# Designing a minibinder against a Mycena DUF5648 domain-containing protein

Target sequence: MRSCLFIFATLFLASSTTNARPAWTETGHVKCPTPSSSVPFSRLFNNNIEDYLLTINAVDQSHAMKRGYEFDGVVARVFRTKQLSTVPLYHVLVGKAQASFYTTRKHERDVALRGDARNNVDLGVAAHVFPKRLCGGTPLYRLLNRATGEYFYTMDEGERNFAVSDQGYDTPEIAGFVLKQ

Starting binder, 66 residues: NKKLRRILRKYRKAAKAMKDYEAEAARAKKRGDEKEAREYMELVAFLQFMLRKYRKEYRKLVREEQ

In silico complex, binder last:
Amino acid sequence: MRSCLFIFATLFLASSTTNARPAWTETGHVKCPTPSSSVPFSRLFNNNIEDYLLTINAVDQSHAMKRGYEFDGVVARVFRTKQLSTVPLYHVLVGKAQASFYTTRKHERDVALRGDARNNVDLGVAAHVFPKRLCGGTPLYRLLNRATGEYFYTMDEGERNFAVSDQGYDTPEIAGFVLKQ
Amino acid sequence: NKKLRRILRKYRKAAKAMKDYEAEAARAKKRGDEKEAREYMELVAFLQFMLRKYRKEYRKLVREEQ
Repeated sequence: MRSCLFIFATLFLASSTTNARPAWTETGHVKCPTPSSSVPFSRLFNNNIEDYLLTINAVDQSHAMKRGYEFDGVVARVFRTKQLSTVPLYHVLVGKAQASFYTTRKHERDVALRGDARNNVDLGVAAHVFPKRLCGGTPLYRLLNRATGEYFYTMDEGERNFAVSDQGYDTPEIAGFVLKQ
Repeated sequence: NKKLRRILRKYRKAAKAMKDYEAEAARAKKRGDEKEAREYMELVAFLQFMLRKYRKEYRKLVREEQ
């Protein structure tokens, strides 16, 4: 009788850990959004204030271009709304320069907002992206120039490497994982 | 010439993006989202203007190198 209690308890613990596999697949046990539901993520640059802006919103892009932002390419494809395996990409303006800071990590966003709180602005969710390498998601690099306080964003490794070697940017970090355009 | 390479890069980026926005407008129209289709076509119009501006600048830079 005592041996049955051990087996019974062991079976319950094992059962609870093995039943996590979702109905979706695969590759890799995750559900992925349809790539055709993705939208262009556009990069704009205002040379007067040295700000790189990323947006999916066509009206916001048109307004920024009228106000001195130059179009700097479609740099990725992302999602307008939450999709399978996606998380928000948060947008914060940081420092006196009001530089655009993008992150998927709530802690990183909260730390950025706590800095000089009177100057830092929470602009909400810019897009939905992958939090890690999933569903064909590839790094969107975030690079800081400490001399200017400017952030630069690219998934192109050539642009990334040139920014570090020639343009005074620091070691890249990853803002999120995005689809190729 | 660095100035020529810069303007050609701007031209190529804008030209590629214009095709992407036209495709997005077509998809929005197929879904019945007239507002989104118009918004993307406004971006197409801005990029058409910018392509003409870049072409003029390219021609000027080529003349200046002669």

The site on this Mycena protein offers nonpolar surface at P40, A58, F71 and V74, bordered by charged residues such as E70, D72, R77 and E159. The binder meets it with two helices, the first contributing K13, Y21 and E24, the second Y40, L43, F46 and L47. Mutation positions always refer to the binder.

All structures and binding effects here are computed, and none has been tested experimentally.

## 1. Positions 13, 17, 27 and 43

Problem: Is K to E at position 13, A to Y at 17, R to G at 27 and L to E at 43 a gain, loss or wash?

Solution: A large predicted loss, with no reliable bound arrangement. Binder K13 pairs with target D72 and E159, which would probably repel glutamate. Position 43 also acquires a charge where leucine rests against target A58, Q61 and S62. No single mutation can be blamed.

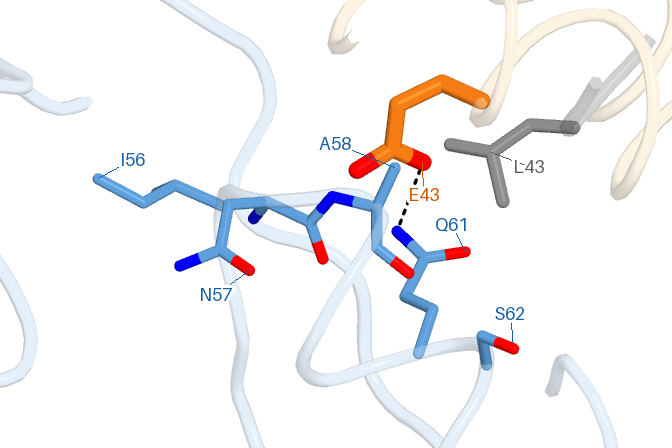
L to E at position 43 near target A58, Q61 and S62, with old side chains gray, new ones orange and target residues blue. Here and below, any dashes link polar atoms that lie close in one sampled model; the text follows the consensus of the predictions, so the two can differ.

## 2. Position 40

Problem: How does Y to W at position 40 fare against the starting design?

Solution: Far better, by prediction. Tryptophan gives up tyrosine's hydrogen bond to target R80 but keeps A58 and reaches I56. The broader ring probably covers more nonpolar surface. Elsewhere, binder D20 gains a salt bridge to target R77, while binder K10 and K13 each lose one. This mutant becomes the best design so far.

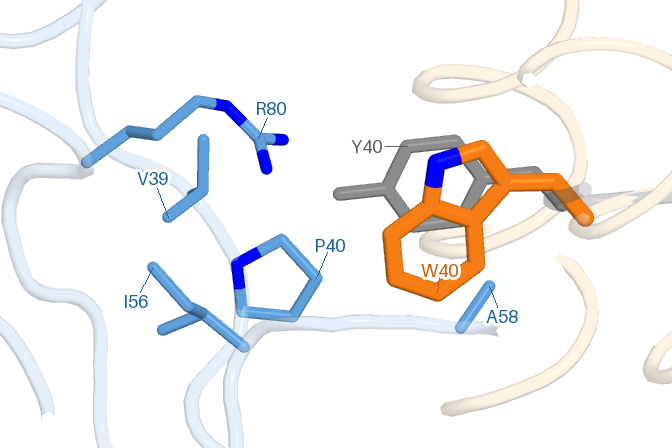
Y to W at position 40 near target I56, A58 and R80.

## 3. Positions 21 and 43

Problem: Would you expect Y to Q at position 21 with L to I at 43 to destabilise the complex?

Solution: Yes, severely, in the model, which finds no convincing placement. Glutamine removes a ring lying against target P40, Q61 and V74. Isoleucine branches nearer the backbone than leucine and may fit poorly beside target A58. Either could be responsible.

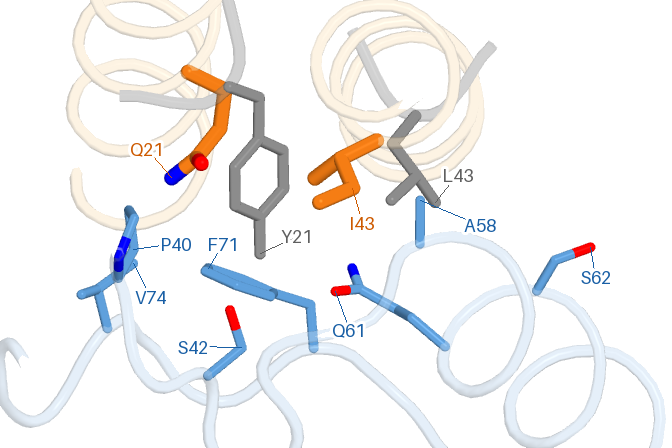
Y to Q at position 21 and L to I at 43 near target P40, A58 and Q61.

## 4. Positions 39 and 47

Problem: How would E to M at position 39 with L to V at 47 change the interaction?

Solution: It is predicted to weaken greatly. Methionine keeps target V59 and adds A58, but the shorter valine loses target F71. Binder M50 moves onto that ring, apparently without compensating. Leucine's reach may matter, though this pair cannot establish that.

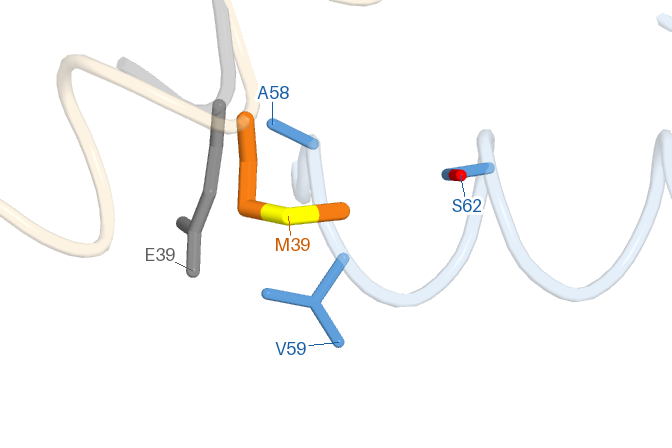
E to M at position 39 near target A58 and V59.

## 5. Position 46

Problem: Would the binder bind better or worse after F to R at position 46?

Solution: Much worse, the model suggests. Both side chains lie against target M65. Binder Y21 loses target V74, while binder M50 gains target F71. These small shifts do not explain so large a drop.

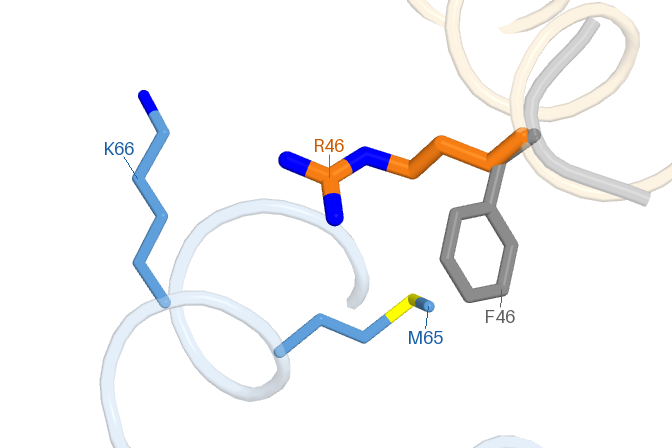
F to R at position 46 near target M65 and K66.

## 6. Positions 13, 24, 39 and 43

Problem: Is binding worse after K to Q at position 13, E to D at 24, E to I at 39 and L to F at 43?

Solution: Yes, far worse by prediction, and the binder's placement is uncertain. Glutamine cannot form lysine's salt bridge to target D72, aspartate may fall short of target R77 and R80, and phenylalanine may crowd target A58 and Q61. Their shares are unknown.

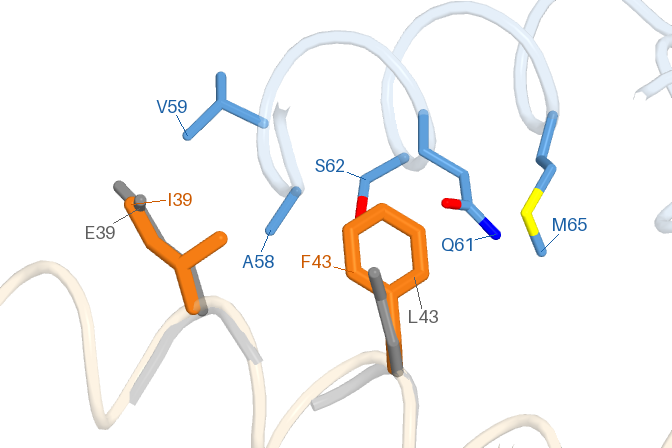
L to F at position 43 and E to I at 39, overlaid on the earlier pose near target A58, V59 and Q61.

## 7. Positions 14 and 17

Problem: A quick check on A to S at position 14 with A to G at 17: gain, loss or wash?

Solution: A predicted gain. Position 14 still only grazes target F71, and glycine gives up most of alanine's contact with it. Binder K10 regains its salt bridge to target E70, while binder D20 loses its bridge to target R77. Removing a methyl group may let the helix settle differently, but neither mutation is tested alone. Both carry forward.

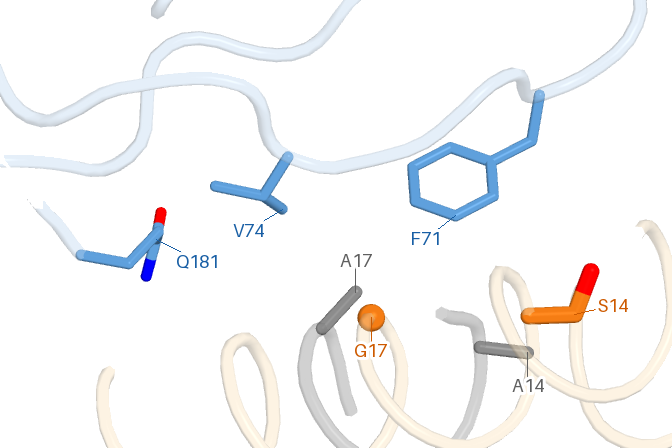
A to G at position 17 and A to S at 14 near target F71 and V74.

## 8. Positions 13, 17, 24 and 42

Problem: How does K to M at position 13, G to K at 17, E to S at 24 and E to P at 42 compare with the best design so far?

Solution: It fares far worse in the prediction, which yields no dependable complex. The mutations remove the charges that pair with target D72, E159, R77 and K66. Lysine also adds bulk beside target F71, and proline may disrupt the binder's second helix.

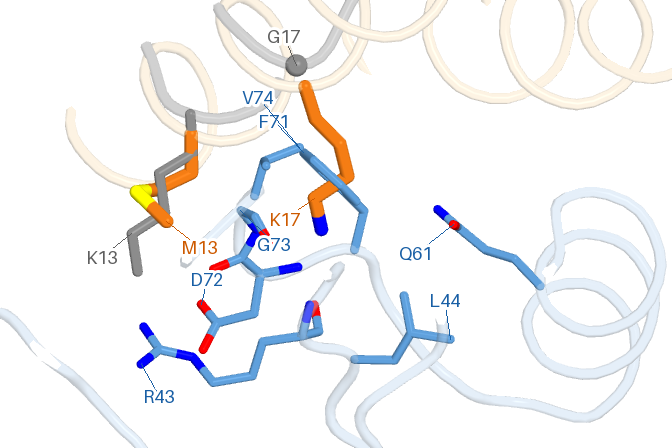
K to M at position 13 and G to K at 17, overlaid on the earlier pose near target F71 and D72.

## 9. Positions 14, 20, 21 and 46

Problem: Would S to T at position 14, D to A at 20, Y to F at 21 and F to R at 46 destabilise the complex?

Solution: No, the complex is predicted to be more stable. Threonine now rests on target F71, while alanine only brushes target V74. Phenylalanine 21 sheds tyrosine's hydrogen bonds to target S42 and Q61 but adds P40 to its contacts with F71 and V74. Arginine lies along target S62, M65 and K66, despite sharing K66's charge.

Improved nonpolar packing may explain the gain. Arginine alone was harmful in mutant 5, so either its effect depends on context or the other mutations outweigh it. All four carry forward.

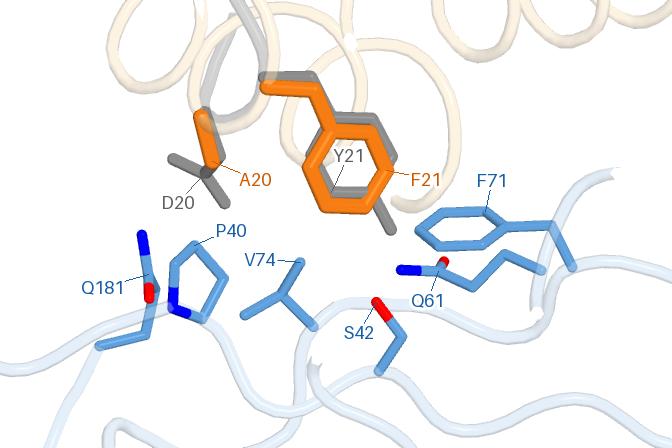
Y to F at position 21 and D to A at 20 near target P40, F71 and V74.

## 10. Position 43

Problem: How would L to T at position 43 change the interaction?

Solution: The model expects it to weaken. Threonine keeps target Q61 and gains a hydrogen bond to S62, but loses A58. Binder L47 also loses target M65. A small polar side chain seems a poor exchange for leucine's nonpolar bulk.

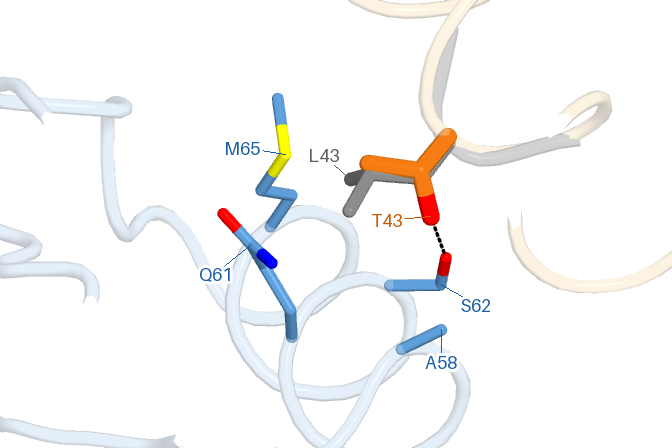
L to T at position 43 near target A58, Q61 and S62.

## 11. Positions 24, 27, 42 and 54

Problem: Is binding better or worse after E to L at position 24, R to S at 27, E to Q at 42 and Y to N at 54?

Solution: Much worse, as modelled. Leucine keeps target P40 but cannot form the salt bridge to R77. Serine loses hydrogen bonds to the backbone of target S36 and S38, and asparagine loses one to target E70. Position 42 stays marginal. The combined loss of polar contacts is a plausible cause.

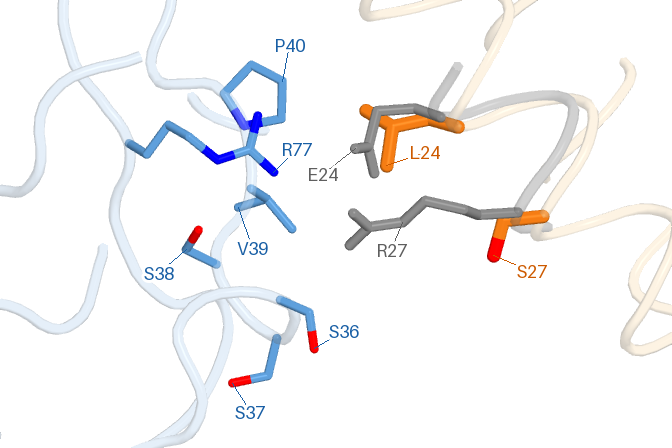
E to L at position 24 and R to S at 27 near target S36, S38, P40 and R77.

## 12. Positions 17 and 24

Problem: Does G to W at position 17 with E to W at 24 make a worse binder?

Solution: Yes, a far worse one by prediction. Tryptophan 17 touches target F71, G73, V74 and Q181, but binder T14 loses target F71 and binder F21 loses target P40. Position 24 forfeits its salt bridge to target R77. The added bulk may displace more useful contacts than it creates.

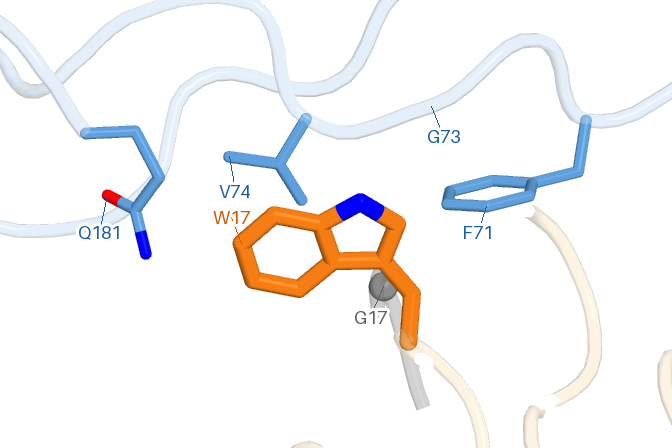
G to W at position 17 near target F71, G73, V74 and Q181.

## 13. Positions 27, 45, 46 and 49

Problem: Gain, loss or wash for R to I at position 27, A to R at 45, R to L at 46 and F to E at 49?

Solution: A predicted wash, so the best design so far stands. Isoleucine loses arginine's hydrogen bonds, but also its likely repulsion from target R77. Leucine keeps target S62 and M65 without placing a charge beside K66. These effects may cancel. Positions 45 and 49 make no lasting target contact either way.

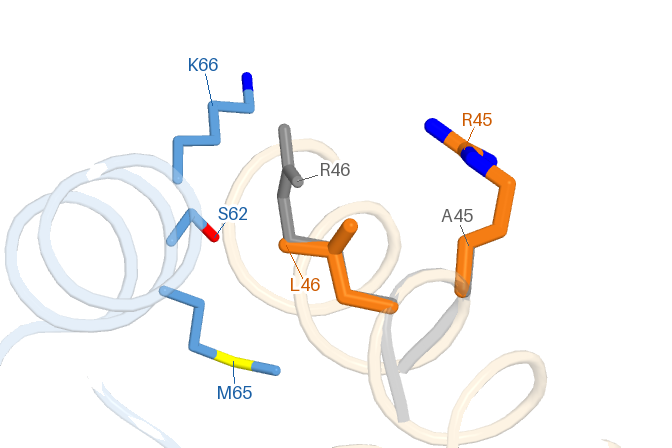
R to L at position 46 and A to R at 45, with target S62, M65 and K66.

## 14. Position 50

Problem: How does M to R at position 50 fare against the best design so far?

Solution: About equally, by prediction. Methionine only skims target M65 and E70. Arginine settles against M65 but forms no salt bridge with E70, which may be why it brings no benefit. Methionine stays.

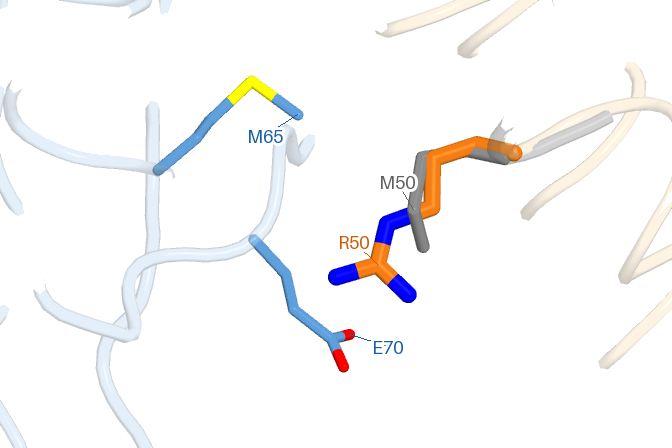
M to R at position 50 near target M65 and E70.

## 15. Positions 21, 27, 42 and 50

Problem: Would you expect F to W at position 21, R to E at 27, E to R at 42 and M to S at 50 to destabilise the complex?

Solution: Yes, the model predicts a less stable complex. Tryptophan keeps target F71 and hydrogen-bonds to S42, but trades P40 and V74 for Q61 and M65. The other three new residues make no stable contact, and salt bridges to target E70 and R77 disappear. The larger ring may shift the binder, though it is not tested alone.

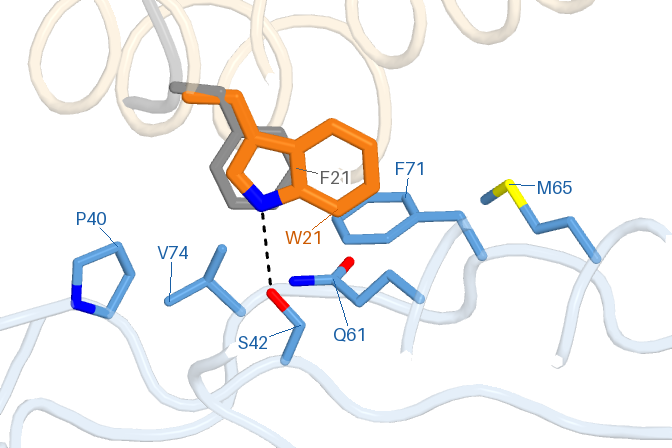
F to W at position 21 near target P40, S42, M65, F71 and V74.

## The best design and what the target wants

Mutant 9 is the best overall, with a confidently modelled interface and far better predicted binding than the start.

Final sequence: NKKLRRILRKYRKTAKGMKAFEAEAARAKKRGDEKEAREWMELVARLQFMLRKYRKEYRKLVREEQ

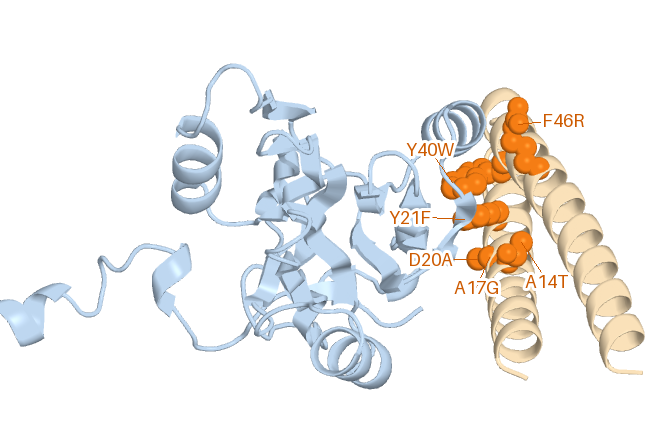
The final complex, with the target pale blue, the binder pale orange and side chains that differ from the start as orange spheres.

The predictions favor a largely nonpolar center: binder F21 against target P40, F71 and V74, W40 and L43 at target A58, and L47 on target M65 and F71. Single mutations support tryptophan over tyrosine at 40 and leucine over threonine at 43. Evidence from combined mutations favors small residues at 14, 17 and 20.

Around this center, the predictions favor keeping binder K13 opposite target D72 and E159, and binder E24 opposite target R77. Every mutant replacing either fares far worse, though always with other mutations present. Position 50 tolerates methionine or arginine, while the preference at 46 remains unsettled.

The modelled results argue against bulk at 17, shortening L47, and giving up nonpolar packing at 43 for a hydrogen bond.